Designing an antibody Fv against a DUF6950 domain-containing protein

Target, a DUF6950 domain-containing protein from Hyphomicrobiales: MKHPDWEKRLVAVTERHLRTPCVWGEDDCLLTVADAIEAMTGTDHAADIRGKYKSKTGAYRLIKKRGYPDLASVLGSLFEGIPPAIAMRGDVGIYDSTAGYFTEYGFALKADDGLRFIPRTMVDKAFKVT

Starting Fv, with heavy (H:) and light (L:) chains each numbered sequentially: VH: QVQLQESGPGLVKPSETLSLTCTVSGFSVSNADWHWVRQAPGKGLEWLGVIYSKGNTDYNTPFTSRLTISVDTSKNQFSLKLSSVTAADTAVYYCAREDDNYFDHWGQGTLVTVSS VL: EIVLTQSPDFQSVTPKEKVTITCRASQSVVDELHWYQQKPDQSPKLLIKHANKLQSGIPSRFSGSGSGTDFTLTINSLEAEDAATYYCQQEFGLPETFGQGTKLEIK

The predicted pose of the binder on its target:
């Protein structure tokens, strides 16, 4: 369930991450998407993994240890898959095996020094956040 | 005490499948990640792959088409199958348990020779 | 692939001397670098985990240091039983890789 003001909360979390460097286990692509979902819904789907890994390999091993082959499988376990063409801001998705979320500025992806935005037409898979 | 023991044929013909089993005692195979590592005679250690506790795997790139790692929870074992072997696959094969990104327990190793 | 290059490949050493072995990674592995000892006809044995943490049961004459790309294993008064081959290993990236090994022999 999204908060009544989820749109303002999505903007705030996006601004927080805009210039935040990628640090695995603290502010990486998995946790940035989890932060966006938490901002909108109040639920932290990454609560039990924060600080539990130090590297990209460590993150993906942790996902595989939990029975998910990839990030798309994690998102699909939480949310309904939808065509990317109908995804709206606040929905989440996958580009090139990397998790991101839809904003009014495009599809946000965590990069080394903050967020970058790509056109929504490039997104491979999308999931509706409810 | 956690103990690992490799078993399988010591001689395999070229083009056939190398098949090894690691028997785990003192610990449940379902509760850790399990690796295969090999060492050609006179050479260094080579990581082959891992099977995670929930059944996913990762394989070293040269082996992705030939290697299968699997688990049998009823026997508390995990296994390696390497297809289409050649003399280059002659090595001592080790099974290992992972703890926090390092290998804290190793089997004693088993030599497999690929020869006609 | 992250290549680990050890130095030296081989060293003949007198007992009670200090021995230093290095491992250089082709890219940063932060502290995800581990050291193993392998005696002839034996399986590898974990010595040092996460660059500088001594494994339980390993003598205190062994120590590790470094981070990023440059790592060192030190033996502070070599004993005869330390004749072995030493390997560094990283799990920061896939595939996991080992260094080529450093063989220590007693003079």
């Amino acid at each position: 369930m999204k908060h009544p003001d989820w749109e303002k909360r999505l903007v705030a979390v996006t601004e927080r991450h805009l210039r935040t460097p990628c640090v695995w286990g603290e502010d990486d692509c998995l946790l940035t998407v989890a932060d966006a979902i938490e901002a909108m819904t109040g639920t932290d789907h990454a609560a039990d993994i924060r600080g539990k890994y130090k590297s990209k390999t460590g993150a993906y091993r942790l996902i595989k240890k939990r029975g998910y082959p990839d990030l798309a499988s994690v998102l699909g376990s939480l949310f309904e898959g939808i065509p990317p063409a109908i995804a709206m801001r606040g929905d989440v998705g996958i580009y090139d095996s990397t998790a991101g979320y839809f904003t009014e500025y495009g599809f946000a992806l965590k990069a080394d020094d903050g967020l970058r935005f790509i056109p929504r037409t490039m997104v491979d898979k999308a999931f509706k956040v409810t | 005490q956690v103990q690992l023991q490799e078993s399988g044929p010591g001689l395999v013909k070229p083009s056939e499948t190398l098949s090894l089993t690691c028997t785990v005692s003192g610990f449940s195979v379902s509760n850790a990640d399990w690796h295969w590592v090999r060492q050609a005679p006179g050479k260094g250690l080579e990581w082959l792959g891992v099977i995670y506790s929930k059944g996913n795997t990762d394989y070293n790139t040269p082996f992705t088409s030939r290697l299968t790692i699997s688990v049998d929870t009823s026997k508390n074992q995990f296994s390696l199958k390497l297809s289409s072997v050649t003399a280059a696959d002659t090595a001592v094969y080790y099974c290992a348990r992972e703890d926090d990104n390092y290998f804290d327990h190793w089997g004693q190793g088993t030599l497999v020779t690929v020869s006609s | 692939e992250i290549v680990l290059t050890q130095s030296p490949d081989f060293q003949s050493v007198t007992p009670k001397e200090k021995v230093t072995i290095t491992c250089r990674a082709s890219q940063s592995v932060v502290d995800e670098l581990h050291w193993y000892q392998q005696k002839p006809d034996q399986s590898p044995k974990l010595l040092i985990k996460h660059a500088n943490k001594l494994q339980s049961g390993i003598p205190s004459r062994f120590s590790g240091s470094g981070s990023g790309t440059d790592f060192t294993l030190t033996i502070n008064s070599l004993e005869a039983e330390d004749a072995a081959t030493y390997y560094c290993q990283q799990e920061f990236g896939l595939p996991e890789t080992f260094g080529q090994g450093t063989k220590l022999e007693i003079k």

All structures and binding outcomes here are computed predictions, not measurements.

1. Q: H:V50 has no stable target contact, and L:G93 only grazes target T57. With H:V50→E/L:G93→S, is the binder predicted to become less sticky? A: Yes, less sticky, so the starting design remains the current lead. No reliable bound structure emerges, and neither edit can be blamed individually.

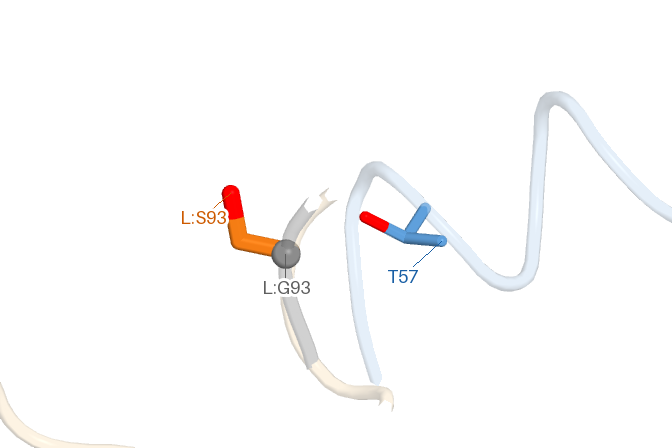
L:G93→S near target T57, overlaid on the earlier pose, with the old residue gray, the new side chain orange and the target blue. Throughout, dashed lines are the polar contacts of just the one model drawn; the text follows the consensus of the predictions, so the two can differ.

2. Q: L:F92, in CDR-L3, rests against target S55 and makes a backbone hydrogen bond to target T57. Should L:F92→L let the binder engage more strongly? A: No, less strongly by prediction, and the edit is dropped. The mutant's placement is uncertain, but leucine may be a poor substitute for the flat ring in this version of the loop.

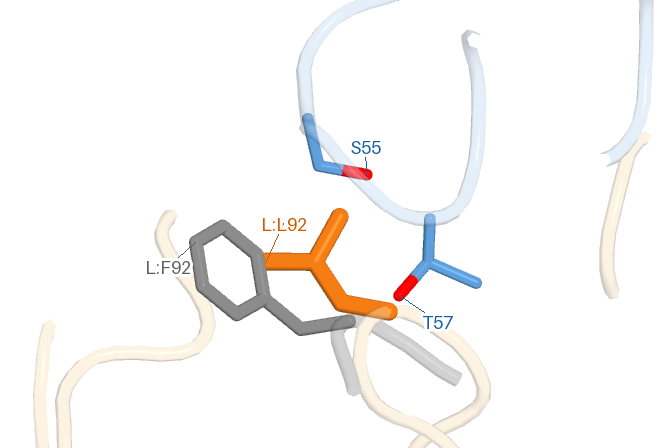
L:F92→L with target S55 and T57, overlaid on the earlier pose.

3. Q: L:V30, in CDR-L1, makes no lasting target contact. What is the expected affinity change for L:V30→S? A: None to speak of, and the current lead stands. Serine just brushes target K54, probably too lightly to matter.

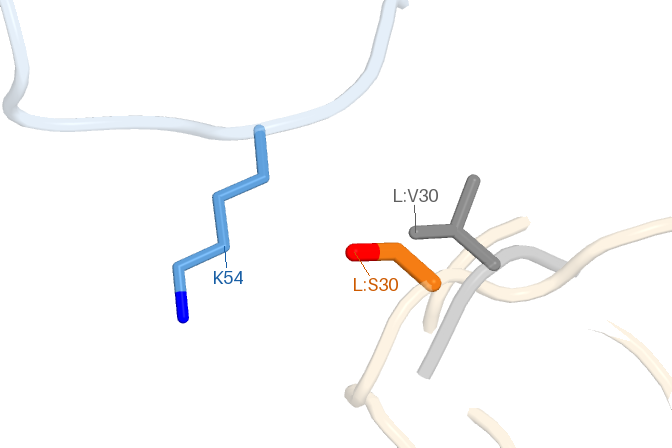
L:V30→S beside target K54.

4. Q: L:L94, in CDR-L3, leans on target T57. Is the predicted effect of L:L94→P on affinity positive, negative, or null? A: Strongly negative, so leucine stays. No dependable complex is found. Proline restricts the backbone, perhaps in a way its present neighbours cannot accommodate.

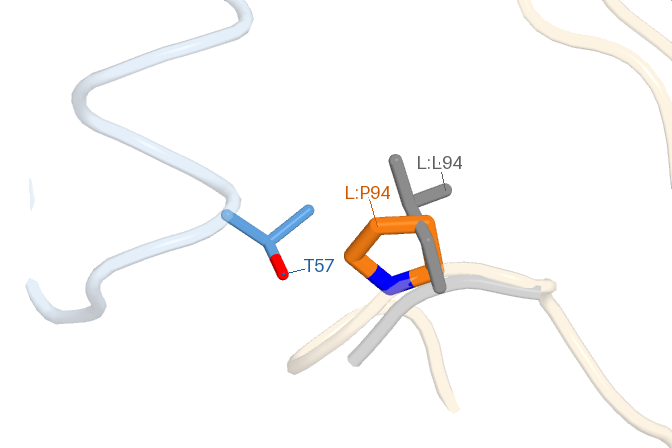
L:L94→P near target T57, overlaid on the earlier pose.

5. Q: H:V50, in CDR-H2, lacks a steady contact, while L:H50, in CDR-L2, grazes target K54. Does H:V50→Y/L:H50→E make the modelled binder less sticky? A: Yes, far less sticky, and both edits are discarded. There is no trustworthy pose to explain why. Both mutants that enlarge H:V50 lose ground, but each carries a second edit.

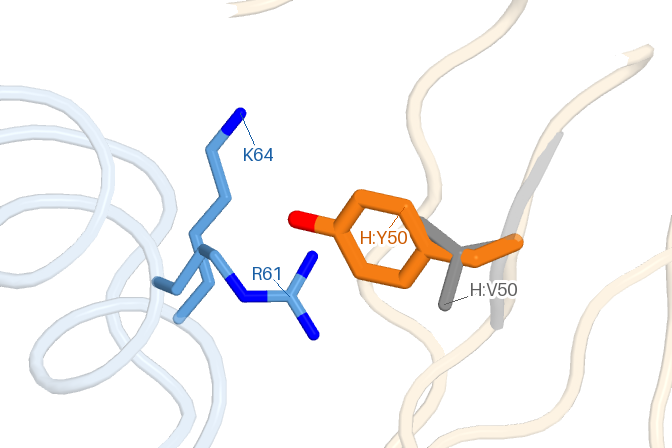
H:V50→Y with target R61 and K64, overlaid on the earlier pose.

6. Q: L:G93 lies in CDR-L3, just within reach of target T57. Will L:G93→T let the binder engage more strongly in the prediction? A: No, far less strongly, so glycine stays. The binding geometry is unresolved, though a branched side chain may crowd or strain this part of the loop.

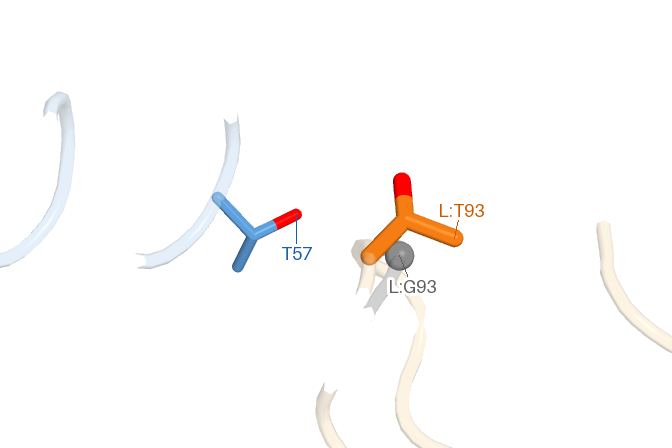
L:G93→T near target T57, overlaid on the earlier pose.

7. Q: H:N56, in CDR-H2, hydrogen-bonds to the backbone of target K64 and Y68 and rests on that lysine. What is the expected affinity change for H:N56→T? A: Essentially none, and the edit is not kept. Threonine retains the contacts with target K64, loses the bond to target Y68 and meets target G67. L:F92 and L:L94 gain packing on target K54 and R61, respectively, so gains and losses may cancel.

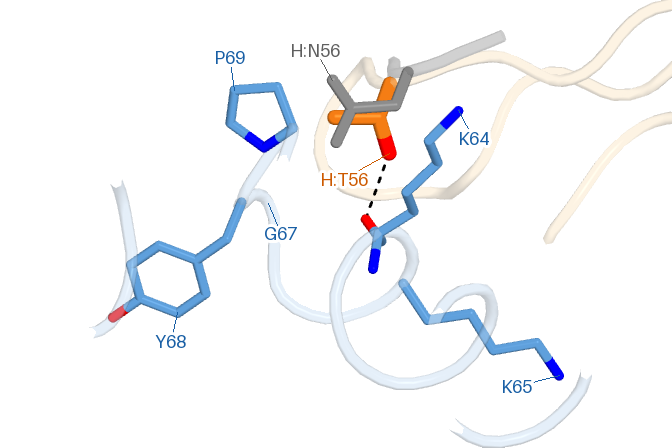
H:N56→T among target K64, K65, G67, Y68 and P69.

8. Q: L:E91 skims target T57 and R61, L:F92 contacts target S55 and T57, and L:G93 grazes target T57. Is the computed effect of L:E91→I/L:F92→L/L:G93→S on affinity positive, negative, or null? A: Strongly negative, leaving the current lead unchanged. No convincing pose results. L:F92→L, unfavourable alone in this background, may account for part of the loss.

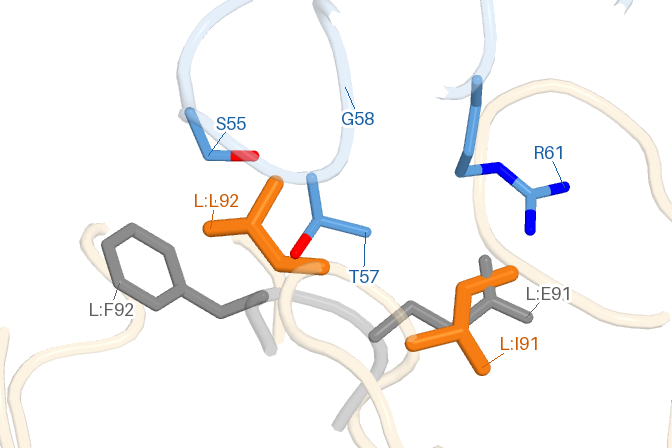
L:E91→I/L:F92→L with target S55, T57, G58 and R61, overlaid on the earlier pose.

9. Q: Despite its negative charge, L:E91 makes only glancing contact with target R61, as with target T57. With L:E91→W, is the binder predicted to become less sticky? A: No, stickier, and this mutant becomes the current lead. Tryptophan packs against target R61 and forms a backbone hydrogen bond to it. Arginine offers a hydrocarbon stem and a flat face as well as charge, which probably suits a large nonpolar neighbour.

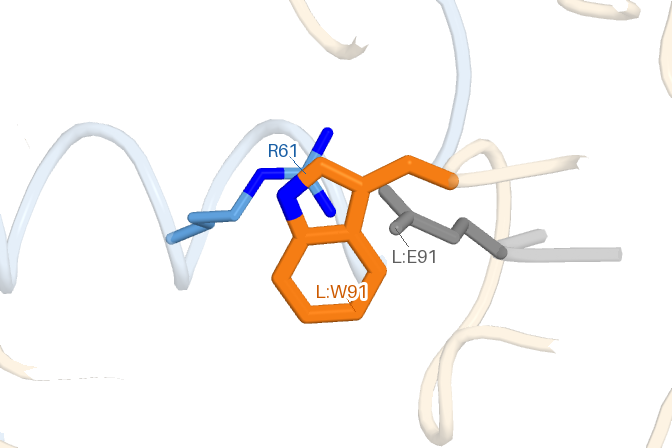
L:E91→W beside target R61.

10. Q: H:N56 still bonds to the backbone of target K64 and Y68. Should H:N56→L let the binder engage more strongly? A: Yes, more strongly by prediction, and the edit is carried forward. Leucine gives up both hydrogen bonds but lies against target K64, G67, Y68 and P69. This broader packing seems worth more than the polar contacts of asparagine or threonine.

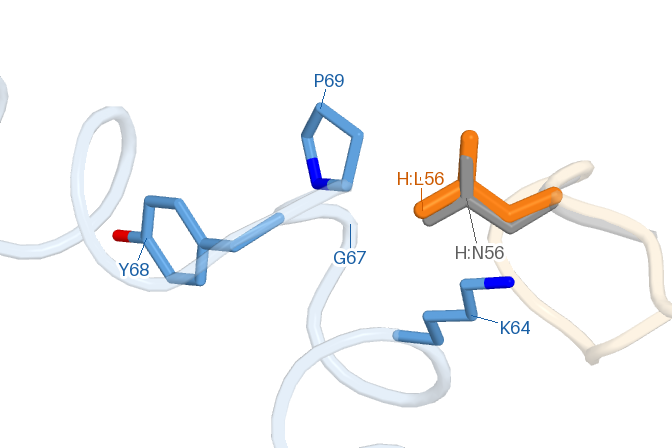
H:N56→L with target K64, G67, Y68 and P69.

11. Q: In the current lead, L:L94 only brushes target T57. What is the expected affinity change for L:L94→T? A: None to speak of, so leucine remains. Threonine touches the same residue just as lightly, suggesting that neither side chain contributes much here.

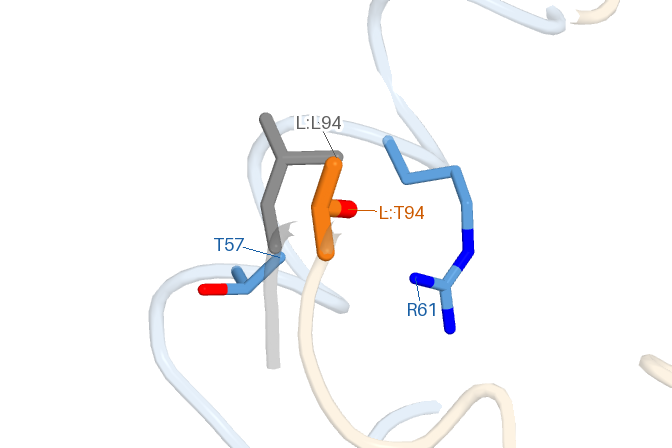
L:L94→T near target T57 and R61.

12. Q: L:V30 now grazes target K54, and L:L94 grazes target T57. L:F92 rests on target K54 and S55, with a backbone hydrogen bond to the latter. Is the predicted effect of L:V30→S/L:F92→L/L:L94→P on affinity positive, negative, or null? A: Positive, and all three edits join the current lead. L:S30 packs against target K54, while L:L92 keeps the phenylalanine's contacts and adds a backbone bond to target R61. L:P94 sits against target T57 and R61, making a backbone bond to the threonine. Elsewhere, L:E96 gains a salt bridge to target R61, but L:D31 loses its bridge to target K54, H:N101 its bond to target R61, and H:D33 its packing on target K65. Two of these edits hurt when made singly in the starting design. The changed surroundings, perhaps L:W91 or the edits acting together, may let the loop settle differently.

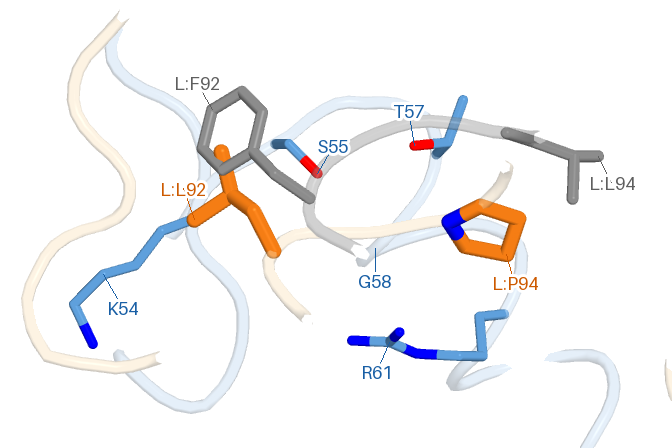
L:F92→L/L:L94→P with target K54, S55, T57, G58 and R61.

13. Q: L:W91 makes a backbone hydrogen bond to target R61, and L:G93 skims target S55, T57, G58 and R61. Does L:W91→I/L:G93→S make the modelled binder less sticky? A: No, stickier, and both edits are kept. Isoleucine preserves the bond and packs against target R61, while serine hydrogen-bonds to target S55. Target R61 also gains a salt bridge from H:E98 and a hydrogen bond from H:N101, although L:L92 lets go of target S55 and L:S30 stops packing on target K54. Mutant 8 fares badly with the same residues at L:91 to L:93, so context, possibly the adjacent L:P94, appears decisive.

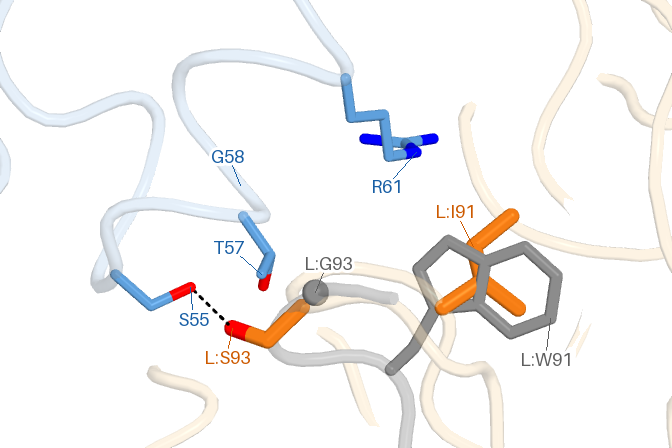
L:W91→I/L:G93→S with target S55, T57, G58 and R61.

14. Q: H:L56 covers target K64, G67, Y68 and P69, H:E98 forms salt bridges with target R61 and K65, and L:I91 bonds to and packs against target R61. Will H:L56→W/H:E98→Q/L:I91→A let the binder engage more strongly in the prediction? A: No, far less strongly, and the current lead stands. No reliable complex shows why. Lost charge, reduced packing from alanine and crowding by tryptophan are all plausible, but cannot be separated.

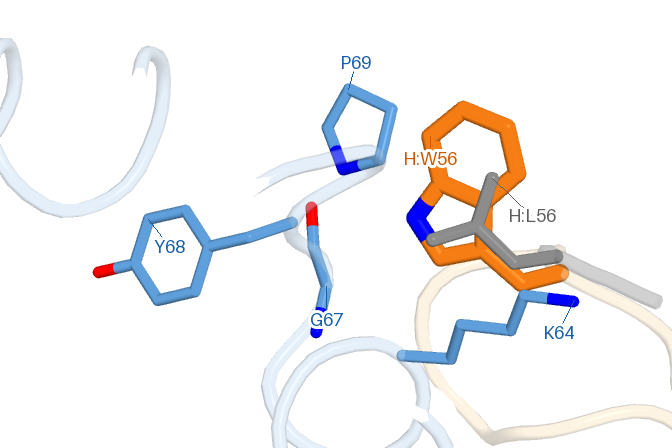
H:L56→W with target K64, G67, Y68 and P69.

The best design is mutant 13, which carries H:N56→L/L:V30→S/L:E91→I/L:F92→L/L:G93→S/L:L94→P. Its interface is confidently modelled, and it is predicted to bind far better than the start.

Final sequence: VH: QVQLQESGPGLVKPSETLSLTCTVSGFSVSNADWHWVRQAPGKGLEWLGVIYSKGLTDYNTPFTSRLTISVDTSKNQFSLKLSSVTAADTAVYYCAREDDNYFDHWGQGTLVTVSS VL: EIVLTQSPDFQSVTPKEKVTITCRASQSVSDELHWYQQKPDQSPKLLIKHANKLQSGIPSRFSGSGSGTDFTLTINSLEAEDAATYYCQQILSPPETFGQGTKLEIK

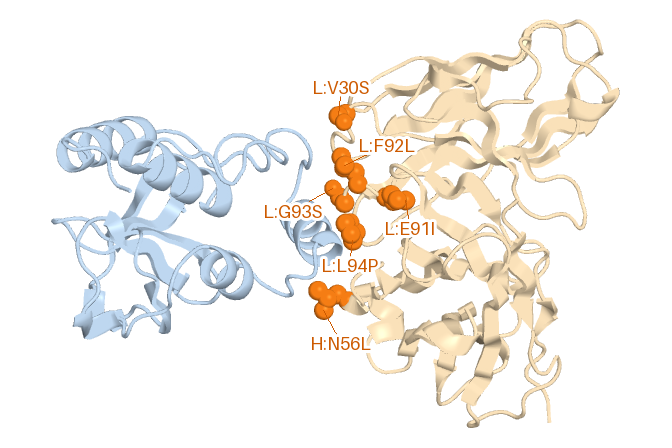
The final complex, with the target pale blue, the binder pale orange and side chains that differ from the start as orange spheres.

Against this positively charged site, the predictions favor acidic side chains combined with nonpolar packing. H:D33 pairs with target K65, H:D58 with target K64, and H:E98 with target R61 and K65, while aromatic H:Y52 lies against all three and H:N101 hydrogen-bonds to the arginine. The gains traceable to single edits come from leucine at H:56, covering target K64 and G67 to P69, and a bulky nonpolar residue at L:91, beside target R61.

In CDR-L3, the predictions favor a combination: L:I91 against target R61, L:L92 against target K54, small polar L:S93 bonding to target S55, and L:P94 against target T57 and R61. They argue against putting L:F92→L, L:L94→P or L:G93→T alone into the starting loop. More tentatively, since these edits are never isolated, they also discourage enlarging H:V50 or H:L56, neutralizing H:E98, and shrinking L:91 to alanine.